# Antibody Fv variants against yeast LAS17

The target is proline-rich protein LAS17, WH1 domain, from Saccharomyces cerevisiae.

Target sequence: LPKASNKIIDVTVARLYIAYPDKNEWQYTGLSGALALVDDLVGNTFFLKLVDINGHRGVIWDQELYVNFEYYQDRTFFHTFEMEECFAGLLFVDINEASHFLKRVQKRERYA

Starting Fv, numbered sequentially along each chain: VH: QVQLVQSGAEVKKPGASVKVSCKASGYTFTDYLMHWVRQAPGQGLEWMGRIDPKRGTTKYAPRLQDRVTMTRDTSTSTVYMELSSLRSEDTAVYYCARLLKGGFDYWGQGTTVTVSS VL: DVVMTQSPLSLPVTLGQPASISCKSSQSLLDPFGKNRLNWFQQRPGQSPRRLIYEASKRASGVPDRFSGSGSGTDFTLKISRVEAEDVGVYYCMQSLQLRPTFGQGTRLEIK

The predicted pose of the binder on its target:
Amino acid sequence: LPKASNKIIDVTVARLYIAYPDKNEWQYTGLSGALALVDDLVGNTFFLKLVDINGHRGVIWDQELYVNFEYYQDRTFFHTFEMEECFAGLLFVDINEASHFLKRVQKRERYA
Amino acid sequence: QVQLVQSGAEVKKPGASVKVSCKASGYTFTDYLMHWVRQAPGQGLEWMGRIDPKRGTTKYAPRLQDRVTMTRDTSTSTVYMELSSLRSEDTAVYYCARLLKGGFDYWGQGTTVTVSS
Amino acid sequence: DVVMTQSPLSLPVTLGQPASISCKSSQSLLDPFGKNRLNWFQQRPGQSPRRLIYEASKRASGVPDRFSGSGSGTDFTLKISRVEAEDVGVYYCMQSLQLRPTFGQGTRLEIK
């Protein structure tokens, strides 16, 4: 991630799940790695970016956190939100990091 | 004993609005998407939109997007569908339906809305 | 939008004989997890629709075993092995692969 155009606000480790078409039918996508909260300085917006743990594939998934984007803590280790085509869930390895990440996402405008 | 109980029939004039309620019972209201489907007399089924009762977020059919609003009240386990600027072609039976396993496993009894001069 | 096309639109059947209804989609209904997102509904005269089949071939709870669904991808079939008087009504297929579900036009089953 180029630092001149991106500010990393928080980083943790997570697995990406989706639920579709039901919101209760969660399936692991096979995507996991470093989950970053990023301030896109060029686009004047925020992203969640999932980066391959080995670093060989780079960013393997991302999600824009537009102004009215709602991000929920369904469980201490599992945060959920709605994407354009489905529901997404992030399963965290460390619950303290999950709690810290949630706080940073909810208050992201303060870190811009 | 999942039940979806809808509000009663409505007769409206063109240009008015109608708000139909659907009260859910027998399950955890916020765990399932609620959809709205309508059926004009002698016609097939038309999807109108859906609401996530937990988040309050909605998706609407593009043809209705400017006129339909779906809301919910989690304290009463009730979803609402409001259709504004009514036309005669909005005369239909309106159904709420719960989504499970990619389909509608429970349907409300239907609410007849008649739009006439 | 995914277009769902049913045939026939009108199906007169002799009591006790089999019936078969075709549903074709304008694109594959196979999701990334191997499930065909195709549903069948029955609507008896004056009643709400009732789900018969989900995931193309799975019978919903309380549906008699004379109803069966088959097909994959774009071509799907609902079969009634022995039509009974209570089967009179309109049958709809519906795709739920995309966020916006779409229905077939309906097939009216009548006893001749």
């Amino acid at each position: 991630l180029p630092k001149a155009s991106n500010k990393i606000i928080d980083v943790t480790v997570a697995r990406l799940y989706i639920a579709y078409p039901d919101k209760n039918e969660w399936q692991y996508t096979g995507l996991s790695g470093a989950l970053a909260l990023v301030d896109d300085l060029v686009g004047n917006t925020f992203f969640l970016k999932l980066v391959d743990i080995n670093g060989h594939r780079g960013v393997i998934w991302d999600q824009e956190l537009y102004v009215n984007f709602e991000y929920y803590q369904d469980r201490t280790f599992f945060h959920t939100f709605e994407m354009e085509e489905c529901f997404a869930g992030l399963l965290f390895v460390d619950i303290n990091e999950a709690s810290h990440f949630l706080k940073r996402v909810q208050k992201r405008e303060r870190y811009a | 004993q999942v039940q979806l109980v809808q509000s009663g029939a409505e007769v409206k004039k063109p240009g008015a609005s109608v708000k139909v309620s659907c009260k859910a019972s027998g399950y955890t209201f916020t765990d399932y998407l609620m959809h709205w489907v309508r059926q004009a007399p002698g016609q097939g089924l038309e999807w109108m939109g859906r609401i996530d009762p937990k988040r309050g977020t909605t998706k609407y059919a593009p043809r209705l997007q400017d006129r339909v609003t779906m809301t919910r009240d989690t304290s009463t386990s009730t979803v609402y569908m409001e259709l504004s600027s009514l036309r005669s072609e909005d005369t239909a039976v309106y159904y709420c339906a719960r989504l499970l396993k990619g389909g509608f496993d429970y349907w409300g009894q239907g609410t007849t809305v008649t739009v006439s001069s | 939008d995914v277009v769902m096309t049913q045939s026939p639109l009108s199906l007169p059947v002799t009591l006790g004989q089999p019936a078969s209804i075709s549903c074709k989609s304008s694109q594959s209904l196979l999701d990334p997890f191997g499930k065909n997102r195709l549903n069948w509904f029955q609507q008896r005269p004056g009643q709400s629709p009732r789900r018969l089949i989900y995931e193309a071939s799975k019978r919903a709870s309380g549906v008699p075993d004379r109803f069966s669904g088959s097909g994959s991808g774009t071509d799907f079939t609902l079969k009634i092995s022995r039509v009974e008087a209570e089967d009179v009504g309109v049958y709809y297929c519906m795709q739920s692969l995309q966020l916006r579900p779409t229905f077939g036009q309906g097939t009216r089953l009548e006893i001749k």

Every structure and binding outcome here is a prediction drawn from a modelled interface, not a measurement.

## Heavy-chain K59S and light-chain R37T

Heavy-chain K59S with light-chain R37T leaves the modelled interface essentially unchanged. The mutations remove positive charges from CDR-H2 and CDR-L1, but neither this variant nor the starting Fv docks reliably. The starting Fv remains the baseline.

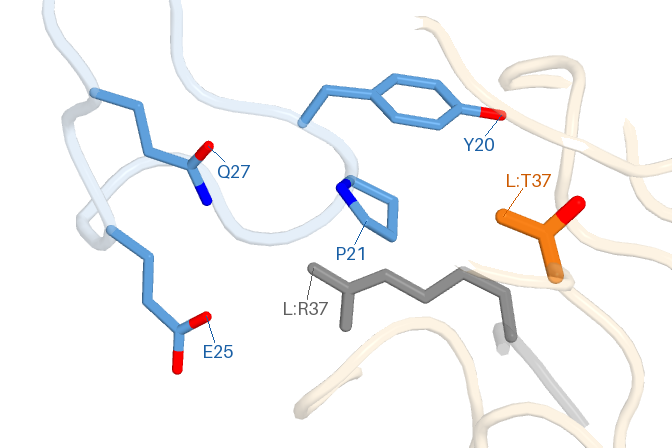
Light-chain R37T beside target Y20, P21, E25 and Q27, with the old side chain gray, the new one orange and target residues blue. Here and below, any dashes link polar atoms that lie close in one sampled model; the text goes by what most predictions agree on, which may be fewer bonds.

## Heavy-chain L33H and D52L

The modelled interface deteriorates with heavy-chain L33H and D52L. CDR-H1 gains a polar ring and CDR-H2 loses an acid, with no dependable contacts to show which matters.

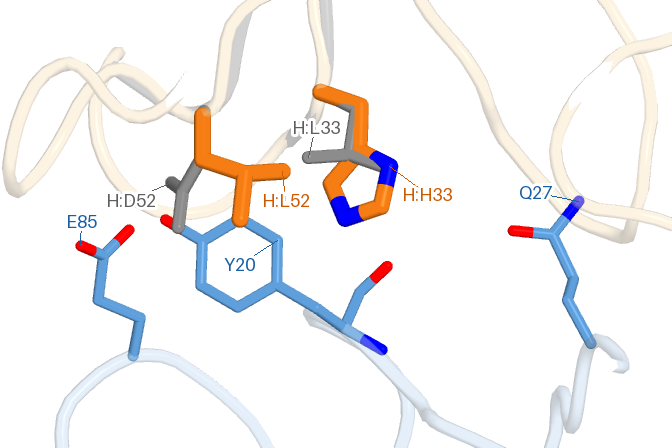
Heavy-chain D52L and L33H near target Y20, Q27 and E85, with the old binder overlaid on the new pose.

## Heavy-chain K101Y and light-chain S96N

With heavy-chain K101Y and light-chain S96N, the modelled interface deteriorates. An aromatic ring replaces a CDR-H3 charge and an amide replaces a CDR-L3 hydroxyl, but their placement is uncertain.

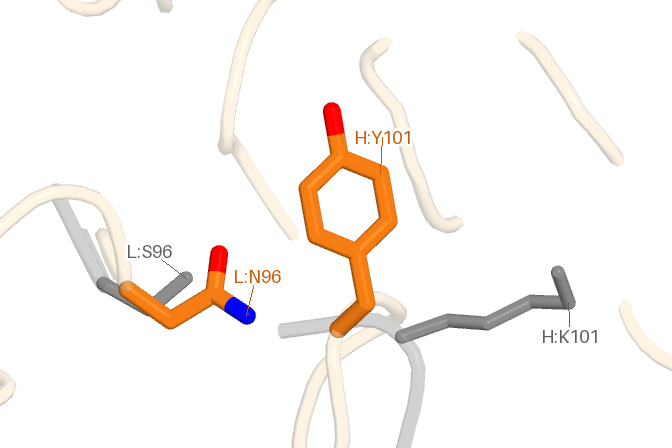
Heavy-chain K101Y and light-chain S96N, with the old binder overlaid on the new pose.

## Heavy-chain D52Y and light-chain L99K

Heavy-chain D52Y plus light-chain L99K makes the modelled interface deteriorate. Both shift the loops toward positive charge, and the binding geometry stays unresolved.

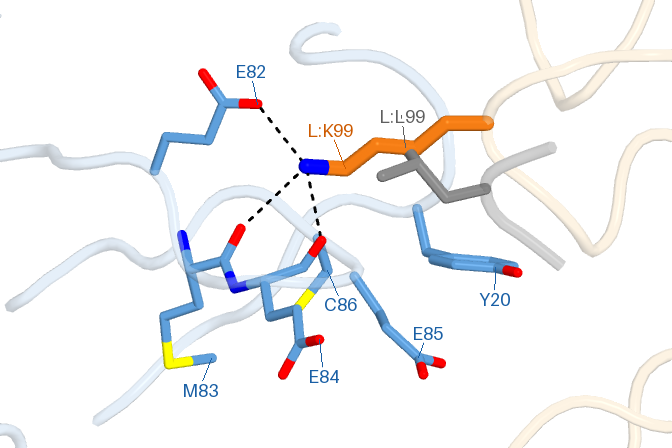
Light-chain L99K beside target Y20 and E82 through C86.

## Light-chain S96N and L99G

The modelled interface deteriorates when light-chain S96N accompanies L99G. Glycine may loosen CDR-L3, but the docking is too uncertain to implicate either mutation.

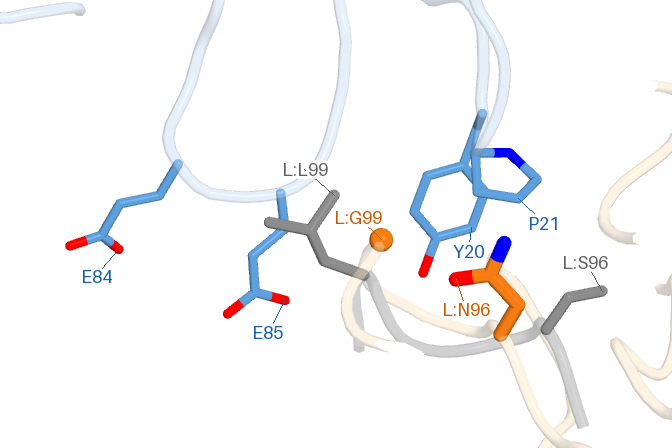
Light-chain L99G and S96N beside target Y20, P21, E84 and E85.

## Heavy-chain L99E and light-chain P101S

Under heavy-chain L99E and light-chain P101S, the modelled interface deteriorates. Charging a hydrophobic CDR-H3 position or removing a rigid CDR-L3 proline could be responsible, though no reliable contacts support either inference.

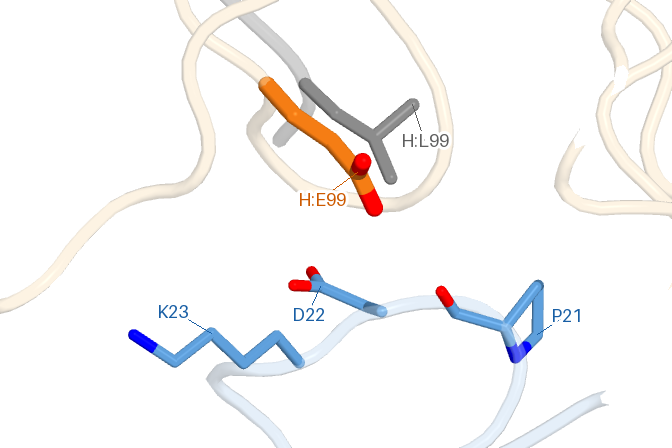
Heavy-chain L99E beside target P21, D22 and K23.

## Heavy-chain D52V and light-chain Q98Y

Heavy-chain D52V and light-chain Q98Y leave the modelled interface about level. The extra hydrophobic surface in CDR-H2 and CDR-L3 does not settle the Fv onto a defined site.

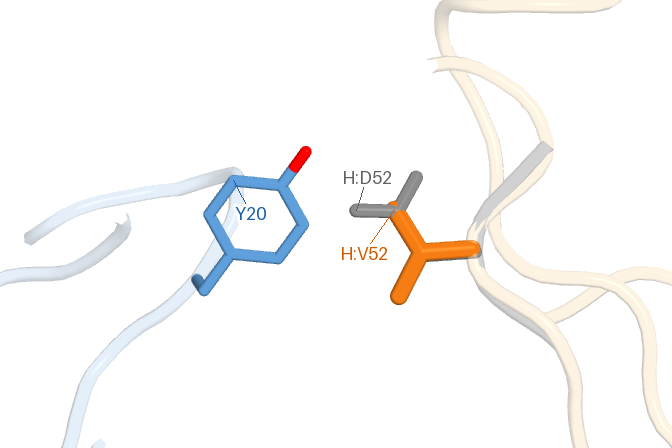
Heavy-chain D52V near target Y20, with the old binder overlaid on the new pose.

## Heavy-chain L33W and R50V

Combining heavy-chain L33W and R50V causes the modelled interface to deteriorate. CDR-H1 gains bulk and CDR-H2 loses a long cationic side chain, while the orientation of the Fv remains doubtful.

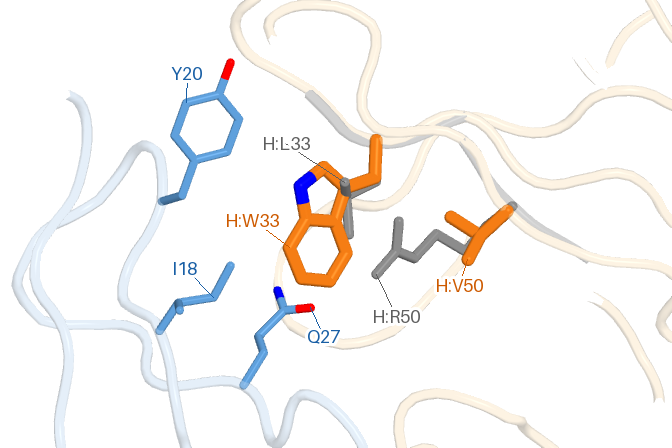
Heavy-chain L33W and R50V near target I18, Y20 and Q27, with the old binder overlaid on the new pose.

## Heavy-chain R55Y and light-chain L97E

The modelled interface deteriorates with heavy-chain R55Y and light-chain L97E. Both make the Fv more negative, but no trustworthy contacts explain the result.

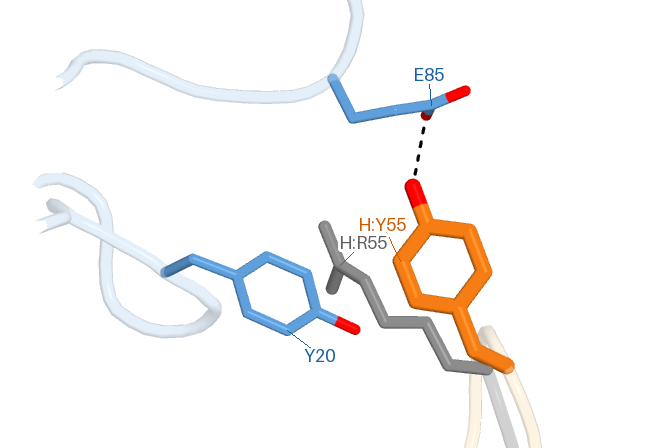
Heavy-chain R55Y near target Y20 and E85, with the old binder overlaid on the new pose.

## Heavy-chain L33F and R55Y

With heavy-chain L33F and R55Y, the modelled interface improves, and this variant becomes the baseline. The Fv now adopts a defined pose: heavy-chain F33 in CDR-H1 rests against target D22 and K23, and heavy-chain Y55 in CDR-H2 meets target Y72 and F87.

Tyrosine plausibly suits these aromatic strand residues. However, R55Y also appears in the preceding variant, so the accompanying mutation matters.

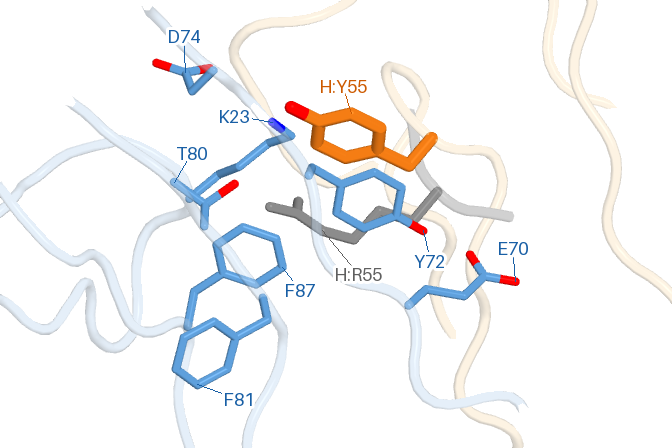
Heavy-chain R55Y among target K23, E70, Y72, D74, T80, F81 and F87.

## Heavy-chain F33E and light-chain R37M

Heavy-chain F33E with light-chain R37M makes the modelled interface deteriorate sharply, and the defined pose is lost. In the baseline, heavy-chain F33 contacts target D22 and K23, while light-chain R37 lies against target P21. Glutamate may be repelled by target D22, and methionine lacks arginine's hydrogen-bond donors, but the effects cannot be separated.

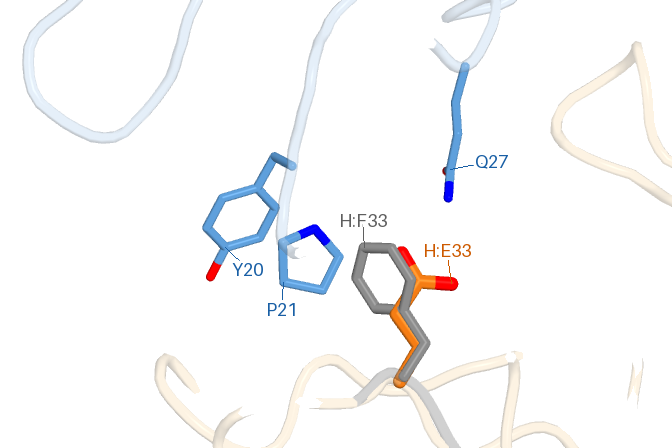
Heavy-chain F33E near target Y20, P21 and Q27, with the old binder overlaid on the new pose.

## Heavy-chain F33L and light-chain L97R

The modelled interface improves greatly with heavy-chain F33L and light-chain L97R, and both carry forward. The restored heavy-chain leucine keeps contact with target K23 and exchanges target D22 for F87. In CDR-L3, light-chain L97 offers target Y20 only a backbone hydrogen bond, whereas R97 both hydrogen-bonds to it and lies against it.

Elsewhere, heavy-chain T57 gains a hydrogen bond to target E82, while heavy-chain D52 and K54 approach the like charges of target E82 and R75, respectively. A better fit around the target's aromatic rings may outweigh that repulsion, although neither mutation is tested alone.

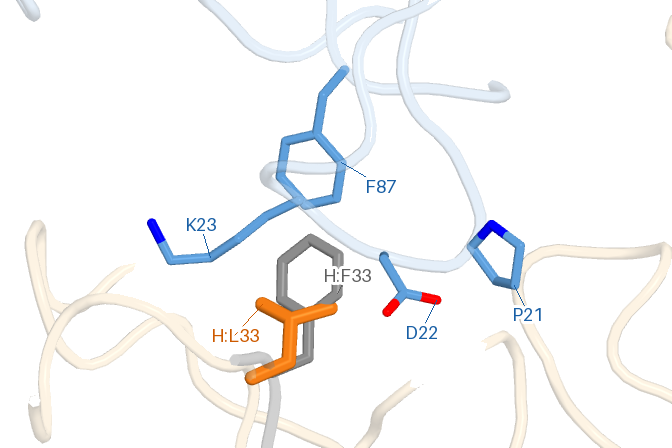
Heavy-chain F33L beside target P21, D22, K23 and F87.

## Heavy-chain L100R and light-chain S96F

After heavy-chain L100R and light-chain S96F, the modelled interface holds roughly steady, so the baseline stands. Heavy-chain position 100 only grazes target D22 with either side chain. Light-chain F96 keeps serine's contact with target P21 and also reaches Y20, to which light-chain R37 and Q98 gain hydrogen bonds.

Other changes may offset these gains. Heavy-chain K101 loses its salt bridge to target E25, light-chain E55 approaches that same acid, and light-chain D31 leaves target Y20.

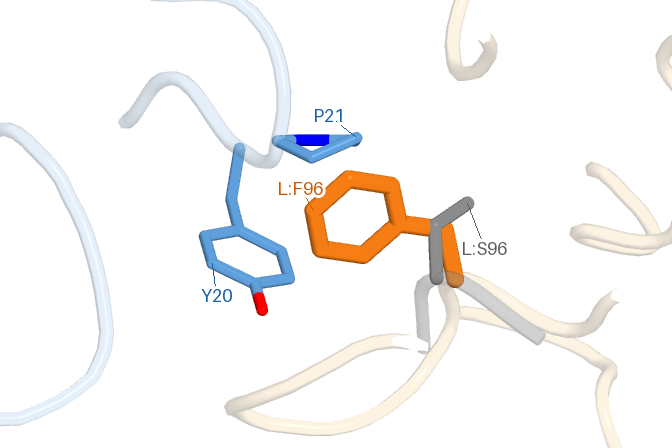
Light-chain S96F beside target Y20 and P21.

## Light-chain P32Q and L99G

Light-chain P32Q and L99G improve the modelled interface and join the baseline. Position 32 in CDR-L1 stays peripheral, brushing target I18 instead of Y20. Position 99 in CDR-L3 trades leucine's contacts with target E85 and C86 for a backbone hydrogen bond to target Y20.

Light-chain D31 and R97 no longer press against target Y20, and heavy-chain K54 moves away from target R75. Greater loop flexibility may permit this adjustment. Glycine cannot take sole credit, since the earlier variant pairing it with light-chain S96N deteriorates.

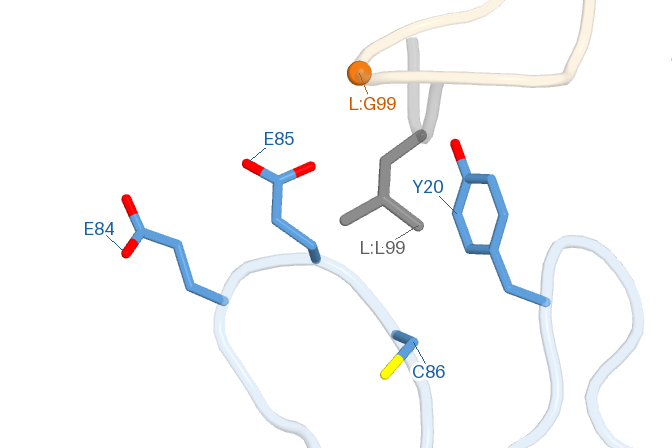
Light-chain L99G beside target Y20, E84, E85 and C86.

## Heavy-chain Y32E and R50H

With heavy-chain Y32E and R50H, the modelled interface deteriorates severely, and the Fv no longer docks reliably. In the baseline, heavy-chain Y32 only skims target K23, but heavy-chain R50 forms a salt bridge with target E82. The shorter, mostly neutral histidine probably cannot keep that bridge, though the added acid may also contribute.

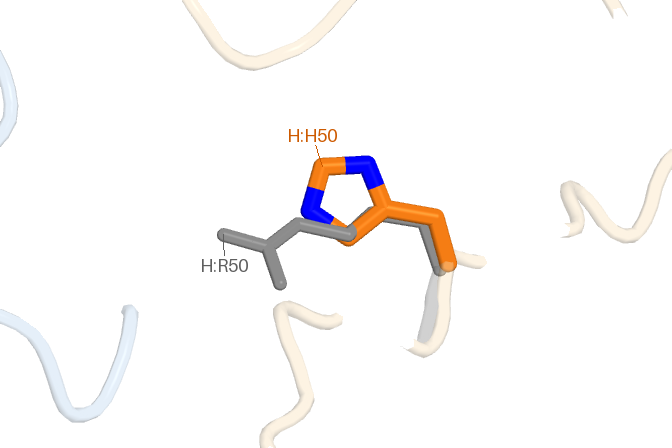
Heavy-chain R50H, with the old binder overlaid on the new pose.

## Light-chain R97I and G99L

The modelled interface deteriorates with light-chain R97I and G99L, and neither is kept. Light-chain position 97 makes marginal contact with target Y20 either way, position 99 retains its backbone hydrogen bond to it, and light-chain Q98 adds another. These contacts do not explain the decline, but they show that the bond from position 99 does not require glycine.

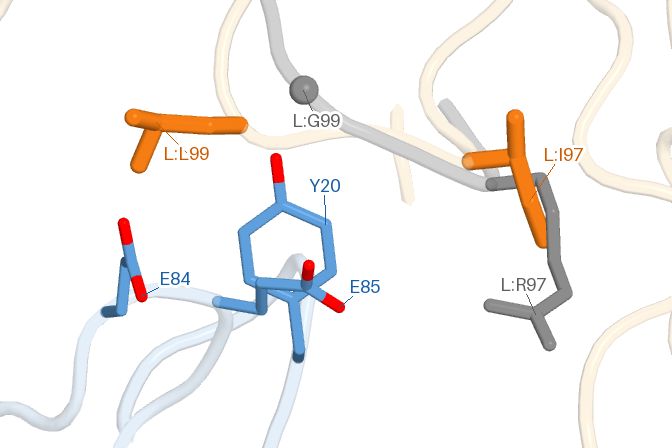
Light-chain G99L and R97I beside target Y20, E84 and E85.

## Heavy-chain R55Y with light-chain P32Q, L97R and L99G

The best design carries these four mutations. Its modelled interface improves greatly over the start and is predicted with moderate confidence.

Final Fv: VH: QVQLVQSGAEVKKPGASVKVSCKASGYTFTDYLMHWVRQAPGQGLEWMGRIDPKYGTTKYAPRLQDRVTMTRDTSTSTVYMELSSLRSEDTAVYYCARLLKGGFDYWGQGTTVTVSS VL: DVVMTQSPLSLPVTLGQPASISCKSSQSLLDQFGKNRLNWFQQRPGQSPRRLIYEASKRASGVPDRFSGSGSGTDFTLKISRVEAEDVGVYYCMQSRQGRPTFGQGTRLEIK

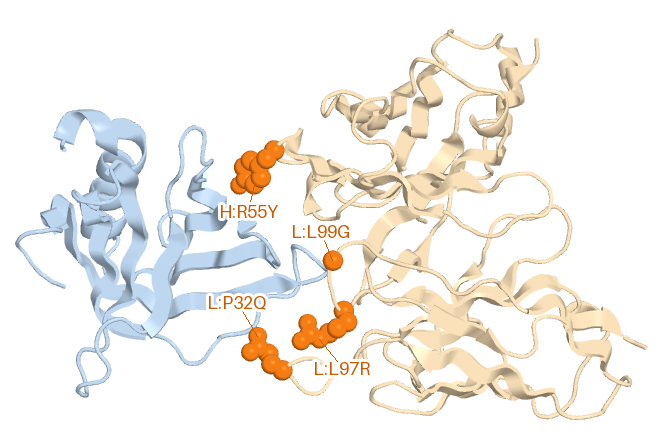
The whole final complex, with the target pale blue, the binder pale orange and side chains that differ from the start as orange spheres.

The predictions favor a binder that grips the target's Y20–E25 segment and the neighbouring strands. On the strands, they favor aromatic heavy-chain Y55 against target Y72 and hydrophobic heavy-chain L33 against target F87 and nearby K23. Charged partners complete the patch: heavy-chain R50, K54 and K101 pair with target E82, D74 and E25, respectively, and heavy-chain D52 pairs with target K23. Heavy-chain L99 covers target P21 and D22, while the CDR-H3 backbone hydrogen-bonds to the latter.

Around target Y20 and P21, the favored light chain keeps R37 for hydrogen bonding and packing, with aromatic light-chain F33 against target I18 and Q27. It also combines arginine at light-chain position 97 with glycine at 99, although their separate contributions are unresolved. The predictions disfavor pairing an acid at heavy-chain position 32 or 33 with the loss of an interface arginine, and they show no net benefit from the extra bulk tried at heavy-chain 100 and light-chain 96.